Q: The target is a DUF1617 domain-containing protein from Actinomycetes, possibly a single domain of it: MRFLLPPRHLQPTLELLEAMPLAASASRARTKLVHLLKAAYARFAEDEYDLVVHYATCHDDGTPVVDSHGMFTLKDPDTAAEFHSHHDTLLNTRVEVAGATYEQHACDILDFLKSSTMELSGCQAEAYDALYDAITETVAGGQQHP

The starting minibinder is: NSSKKAKKALKELQKKLRAMKRKSYAGLSKKRRKFKFILLRFLAKEFLKDDEELYEEFIEEVDEDEEEDEEEEEQ

Modelled complex:
């Protein structure tokens, strides 16, 4: 299965899925999806780290210098706006969520999303909508082009 | 100054911090989890720069949560 999701939605989606009460068969579909999302989030965390390395004062080995207060500093303070702009772009630019699953997996996910009675607001509501749309595209794309 | 803008920024930062405490966060290595705390402090320095009280409150929350995260890994 393969779909695209903005990284800002990865953590709220994981929280949403873990809170969702599901029957055993639907719970298996959730567990496989959670594994794919965690892998995507780990890759995003590496990209976030690499962004910091690009802007931060670093040791000779390329790791950021962290002070006694647990904070890094920019090697050029005038790049602060640029850093924050790139970080926001990174959070909003869709990343791949992908892995080997079974043929009905996307349909099973869409089914349990449709049947959920969870009351959602804020970041979780936005994440649910993003996941629902991304899975819907996967089902449609699987019918036309896998 | 405690503006609506600073309080909104605090809420967003607190949401990011709380997400790190969820079991779903277990997909990150120890090193990357520690780095997320460092990044949150840096973001707070910019987004709460006009309200030192909210900044210090948030930094204290980050320090407490990082200590809890380290204790869980020592078991």
């Amino acid at each position: 299965m393969r779909f695209l999701l903005p990284p800002r939605h990865l953590q709220p989606t994981l929280e949403l899925l873990e809170a969702m009460p599901l029957a055993a068969s639907a719970s298996r579909a959730r567990t496989k999806l959670v594994h794919l999302l965690k892998a995507a989030y780990a890759r995003f965390a590496e990209d976030e780290y690499d962004l910091v390395v690009h802007y931060a004062t670093c040791h000779d080995d390329g790791t950021p210098v962290v002070d006694s207060h647990g904070m890094f500093t920019l090697k050029d303070p005038d790049t602060a706006a640029e850093f924050h702009s790139h970080h926001d772009t990174l959070l909003n630019t869709r990343v791949e969520v992908a892995g080997a699953t079974y043929e009905q997996h996307a349909c099973d996910i869409l089914d349990f999303l449709k049947s959920s009675t969870m009351e959602l607001s804020g970041c979780q509501a936005e994440a649910y909508d993003a996941l629902y749309d991304a899975i819907t595209e996967t089902v449609a794309g699987g019918q036309q082009h896998p | 100054n405690s503006s609506k803008k600073a309080k909104k920024a605090l809420k967003e930062l607190q949401k990011k911090l709380r997400a790190m405490k969820r079991k779903s966060y277990a997909g990150l290595s120890k090193k990357r989890r520690k780095f997320k705390f460092i990044l949150l402090r840096f973001l707070a320095k910019e987004f709460l720069k006009d309200d030192e009280e909210l900044y210090e409150e948030f930094i204290e929350e980050v320090d407490e949560d990082e200590e809890e995260d380290e204790e869980e890994e020592e078991q």

Where do they meet?

A: The binder's second helix lies across target Y49, V52, the loop around M71 and F72, and F83, H84 and H87. Its first helix and the following loop reach target Q11, E15 and Y41. All structures here are models, and all outcomes are predictions rather than measurements.

Q: Binder S24 and G27 graze target K38, G27 also grazes A42, and F42 rests against target F72, L74, F83 and H84. What does S24G+G27A+F42Y do to affinity?

A: It lowers predicted affinity, so the starting design remains the running best. Binder G24 makes a backbone hydrogen bond to target Q11 and A27 meets target K38, but Y42 misses target H84 and R41 loses its hydrogen bond to target G70. Those losses may outweigh the gains.

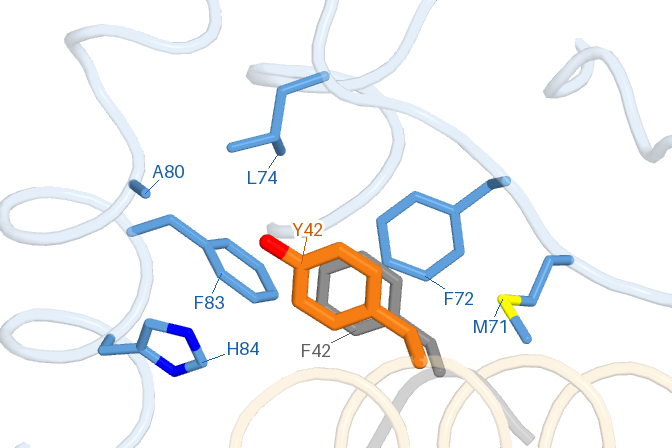
F42Y beside target F72, L74, F83 and H84, with the old side chain gray, the new one orange and target residues blue. Here and below, any dashes link polar atoms that lie close in one sampled model; only those that persist from model to model count as bonds in the text.

Q: In the first helix, binder K15 touches target C123 and A19 touches target Q11. Say what K15Q+A19G does to the interaction.

A: It tightens the modelled interaction, giving a new running best. Binder Q15 keeps target C123, adds P12 and hydrogen-bonds to E15, while G19 makes little contact. The amide may fit this spot better, though neither substitution is tested alone.

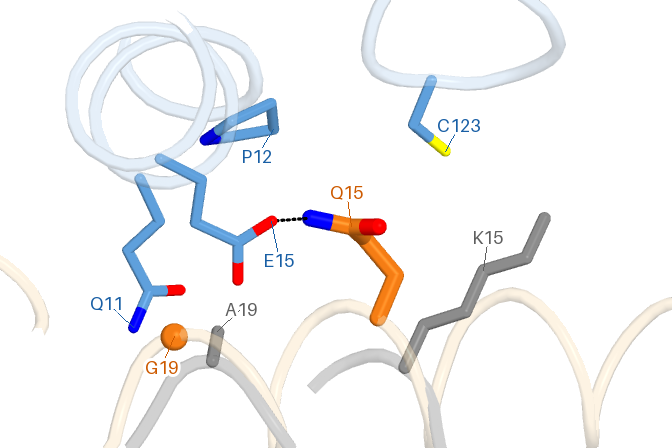
K15Q+A19G with target Q11, P12, E15 and C123.

Q: Binder loop residues K23 and S24 have no lasting contacts, while R41 lies against target G70 and M71, hydrogen-bonding to the G70 backbone. Does K23R+S24K+R41Y disrupt association?

A: Yes, predicted association is severely disrupted, and the variant is dropped. It cannot be placed reliably on the target, so contacts offer no explanation.

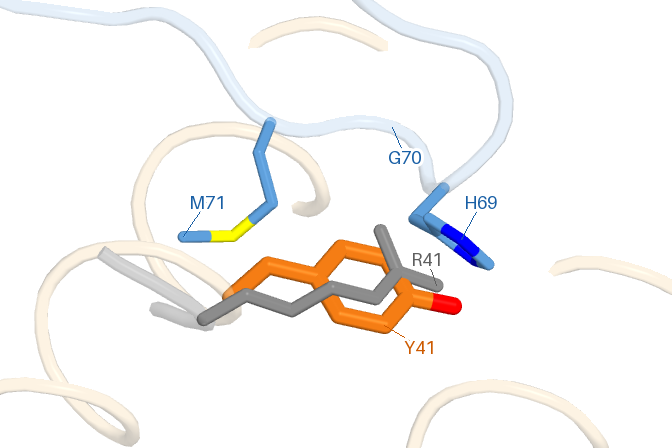
R41Y near target H69, G70 and M71.

Q: Binder S24 still lacks a partner, and G27 only brushes target K38 and A42. What does S24E+G27T do to affinity?

A: Computed affinity falls, so the running best stands. Binder T27 hardly reaches target A42, and E24 sits near target E18, where the two negative charges probably repel.

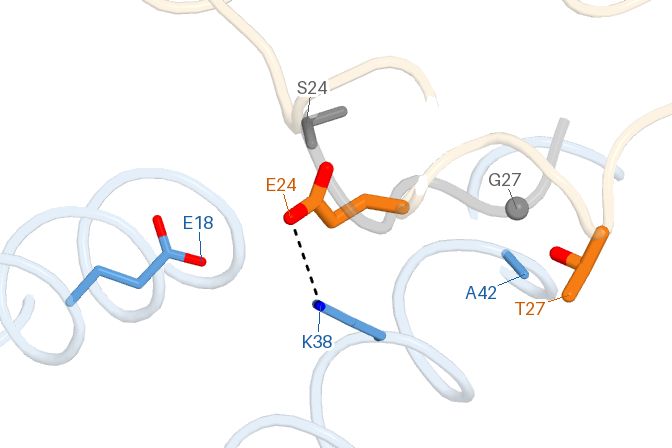
S24E+G27T near target E18, K38 and A42, with the old binder laid onto the new pose.

Q: Binder A26 touches target Y41, K36 forms a salt bridge with target E48, and F42 occupies the target's F72 and F83 patch. Say what A26E+K36Q+F42Y does to the interaction.

A: It is predicted to tighten it, and all three carry forward. Binder E26 hydrogen-bonds to target H35 and, backbone to backbone, to K38. Binder Q36 touches target A45 and hydrogen-bonds to E48, while Y42 keeps the phenylalanine's partners. Better anchoring of the loop is a plausible reason.

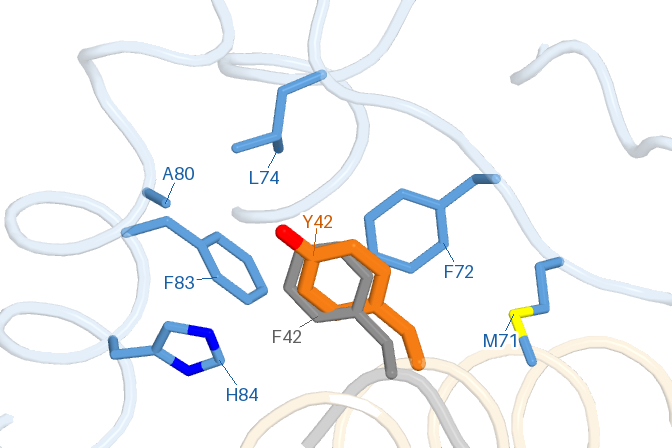
F42Y among target F72, L74, F83 and H84.

Q: Along the second helix, binder Q36 contacts target A45 and E48, L43 meets target H87, and F47 meets target H84. Does Q36M+L43I+F47L disrupt association?

A: Yes, sharply in the model, so none is kept. Binder I43 retains target H87, but M36 scarcely reaches target E48, L47 has no stable partner, and E26 leaves target H35. Losing both an amide's hydrogen bond and an aromatic contact probably contributes.

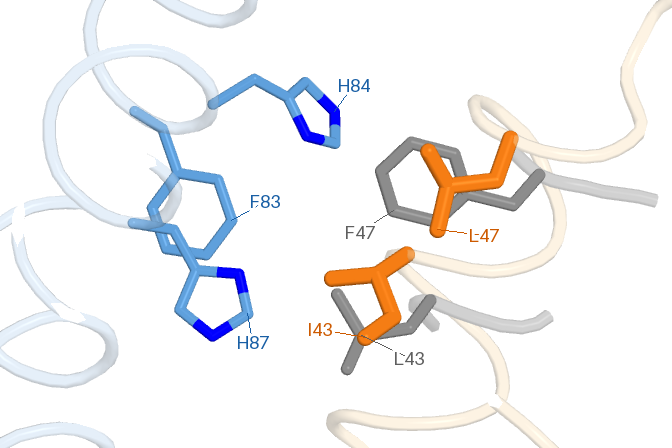
L43I+F47L with target F83, H84 and H87.

Q: Binder Y25 lies on target Y41 and A42, E26 holds target H35 and K38, and I38 touches target V66, G70 and M71. What does Y25E+E26W+I38L do to affinity?

A: It greatly lowers expected affinity, and the running best stays. Binder W26 spreads over target Q11, L14, E15, E18, K38 and Y41, and L38 reaches target P64 and F72. However, E25 merely skims target K38, and binder K16 loses a salt bridge to target E48. The tryptophan's broad contact apparently cannot repay what is lost.

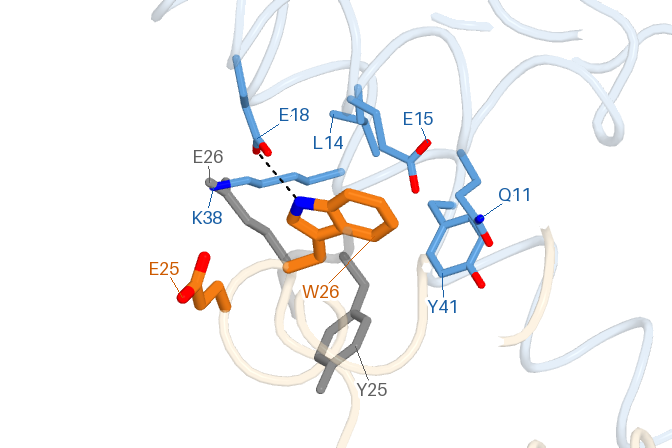
Y25E+E26W near target Q11, E18, K38 and Y41, with the old binder laid onto the new pose.

Q: Binder M20 in the first helix has no regular partner, I38 sits on the target's V66 to M71 loop, and binder E46 touches target H84. Say what M20L+I38V+E46S does to the interaction.

A: The computed interaction tightens, making this the running best. Binder V38 keeps its loop contacts and adds target F72, S46 hydrogen-bonds to target H84, and L20 stays unengaged. Smaller side chains may let the second helix seat better, though the credit cannot be divided.

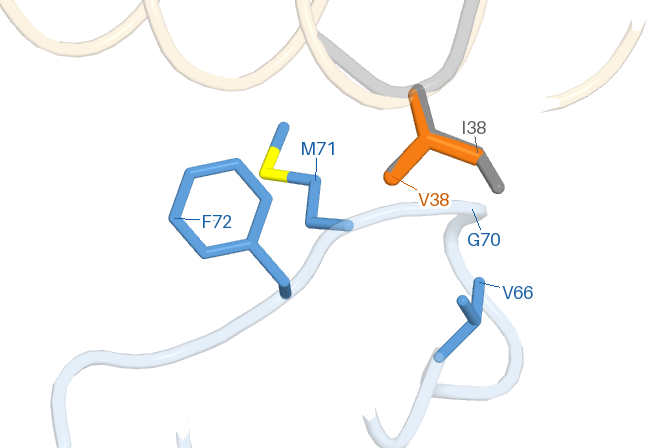
I38V against target V66, G70, M71 and F72.

Q: Binder K5 and G27 make no persistent contact, while K16 in the first helix pairs with target E48. Does K5R+K16R+G27A disrupt association?

A: Yes, predicted association weakens, and the variant is set aside. Binder R16 keeps the salt bridge and hydrogen-bonds to target Y41, A27 touches target K38, and R5 remains free. Meanwhile, binder S24 and Y25 lose contacts, perhaps because the loop needs glycine's flexibility at position 27.

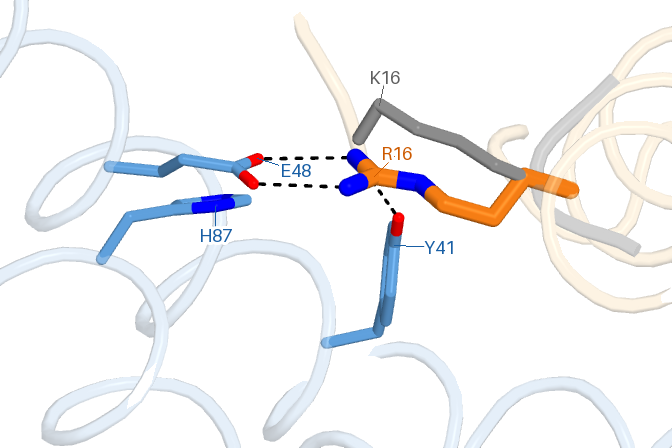
K16R with target Y41, E48 and H87.

Q: Binder K16 again pairs with target E48, K23 grazes target K38, and E74 in the third helix has no partner. What does K16R+K23F+E74A do to affinity?

A: Nothing meaningful; predicted affinity holds steady, and the running best is unchanged. Binder R16 adds hydrogen bonds to target Q11 and Y41, F23 covers target L14, E15, E18 and K38, and A74 stays free. Lost contacts at binder S24 and Y25 may cancel these gains.

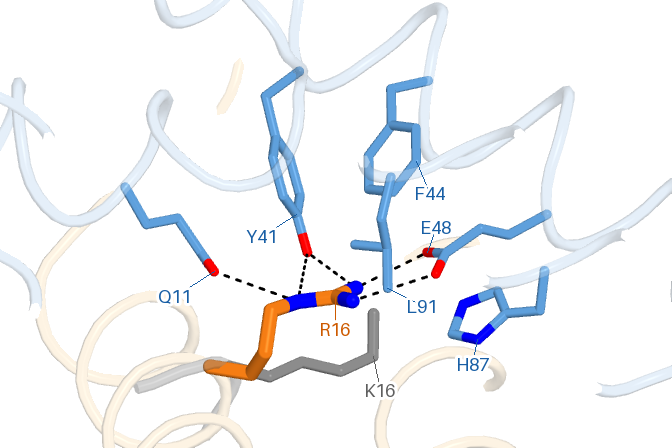
K16R among target Q11, Y41 and E48.

Q: Binder R18 forms a salt bridge with target E15, and Y25 rests on target Y41, A42 and A45. Say what R18F+Y25D does to the interaction.

A: It loosens the modelled interaction greatly, so neither is kept. Binder F18 only brushes target Q11 and Y41, D25 finds no partner, and K16 loses target E48. Giving up salt bridges together with the tyrosine's packing is the likely cost.

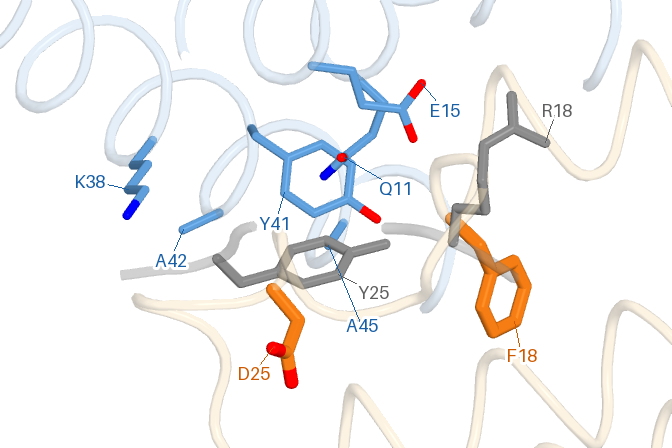
R18F+Y25D near target E15, Y41, A42 and A45.

Q: Binder S24 contacts target Q11 and Y41, R32 pairs with target E46 and touches Y49, and L39 meets target E48 and F72. Does S24I+R32N+L39Y disrupt association?

A: Yes, a large disruption is predicted, and the running best stands. Binder I24 touches target L14, N32 hydrogen-bonds to target A45 and E46, and Y39 extends to target V52 and H87. The lost salt bridge or extra bulk at position 39 could be responsible.

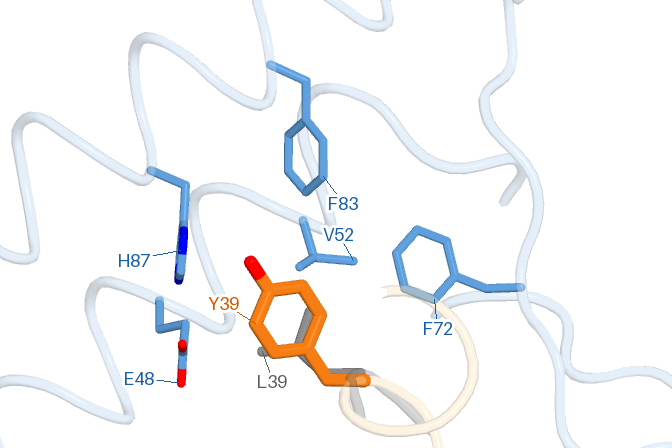
L39Y among target E48, V52, F72, F83 and H87.

Q: Binder K16 and R18 pair with target E48 and E15 respectively, and Q36 hydrogen-bonds to target E48. What does K16I+R18V+Q36S do to affinity?

A: It lowers computed affinity and is not carried forward. Binder I16 touches target R8, while V18 and S36 hardly reach the surface. The target's acidic side chains lose these charged and polar partners, which probably explains the decline.

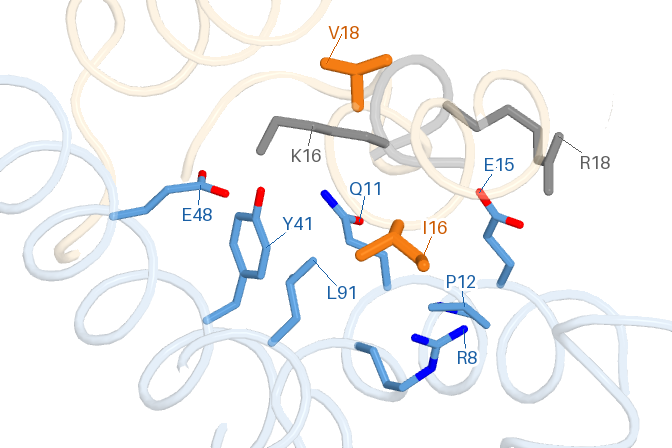
K16I+R18V near target R8, Q11, E15 and E48.

Q: Binder S24 hydrogen-bonds to target Q11 and touches Y41, Y42 lies on target F72, L74, F83 and H84, and E74 is free. Say what S24G+Y42F+E74A does to the interaction.

A: Nothing notable; the predicted interaction holds, as does the running best. Binder F42 keeps the same partners, G24 skims target K38, and A74 stays free. This suggests that neither hydroxyl is essential.

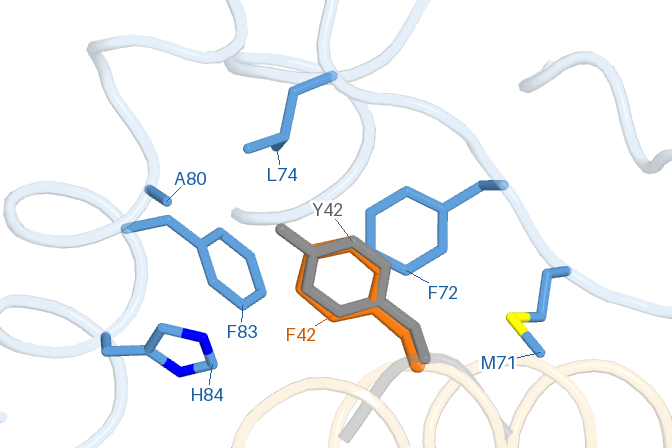
Y42F beside target F72, L74, F83 and H84.

Q: Binder E26 holds target H35 and K38, L39 touches target E48 and F72, and R41 lies along target G70 and M71. Does E26S+L39F+R41N disrupt association?

A: Yes, modelled association is far weaker, so the variant is dropped. Binder S26 shifts to target Y41, F39 adds target V52, F83 and H87, and N41 hydrogen-bonds to the target's G70 backbone. The loop's lost anchor may matter, and a ring at position 39 may again be too bulky.

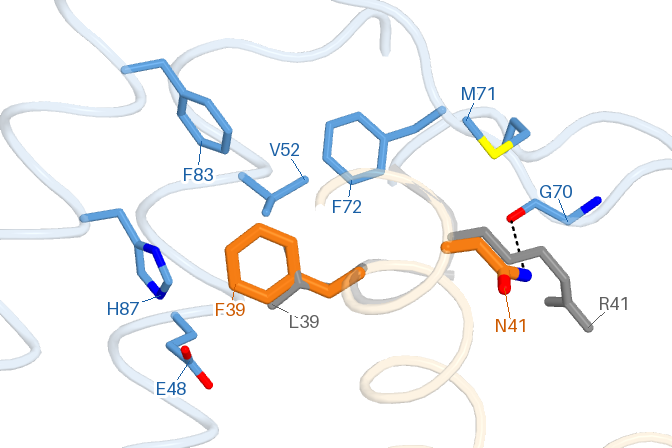
L39F+R41N with target E48, G70, M71, F72 and H87.

Q: Binder S24 contacts target Q11 and Y41, Y25 covers target Y41, A42 and A45, and Y42 sits by target F72 and F83. What does S24G+Y25R+Y42F do to affinity?

A: Expected affinity drops, leaving the running best in place. Binder F42 keeps its partners and G24 grazes target K38, but R25 makes no lasting contact and E26 leaves target H35. Since S24G+Y42F is tolerated alongside E74A, losing Y25 is the likeliest cause.

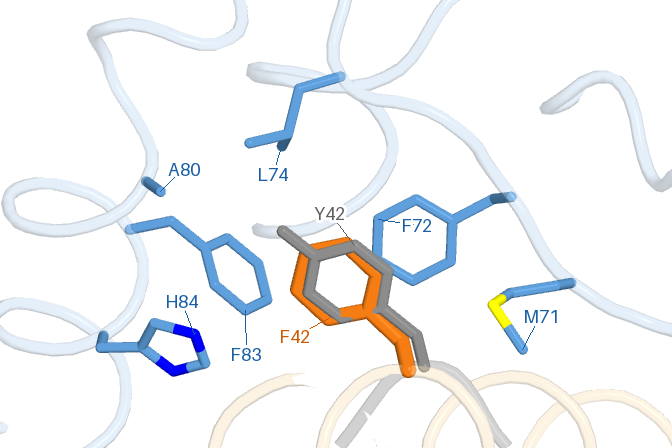
Y42F with target M71, F72, L74, F83 and H84.

Q: Which design is best overall?

A: The one carrying K15Q+A19G+M20L+A26E+K36Q+I38V+F42Y+E46S, which has a confidently modelled interface and is predicted to bind far better than the start: NSSKKAKKALKELQQKLRGLKRKSYEGLSKKRRKFQFVLLRYLAKSFLKDDEELYEEFIEEVDEDEEEDEEEEEQ

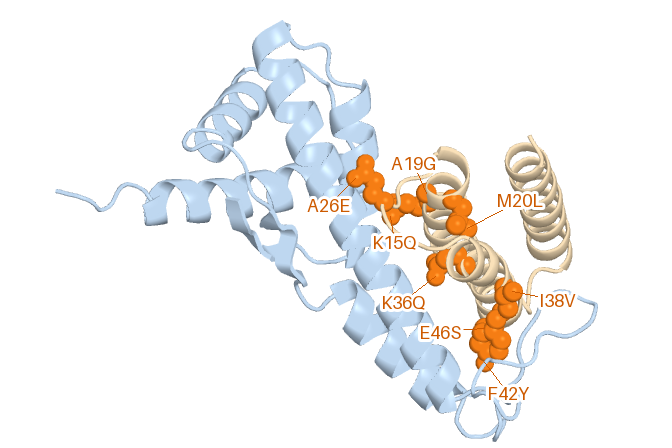
The final complex, with the target pale blue, the binder pale orange and side chains that differ from the start as orange spheres.

Q: What does this target want from a binder?

A: The predictions favor a hydrophobic face on the second helix: F35 against target Y49 and V52, compact V38 and L39 by target F72, either phenylalanine or tyrosine at 42, and L43 and F47 against the target's histidines. Around it they favor positive side chains at binder 16, 18 and 32 for target E48, E15 and E46, and neutral polar ones at 15, 36 and 46. In the binder's loop, they favor aromatic Y25, hydrogen-bonding E26 and glycine at 27.

They disfavor stripping partners from the target's glutamates, putting a charge at binder 25 or an acid at 24, enlarging 27, and placing a ring at 39. Because the substitutions come in groups, these preferences are inferences, but a side chain that touches more of the target repeatedly fails to improve predicted binding when established contacts are lost around it.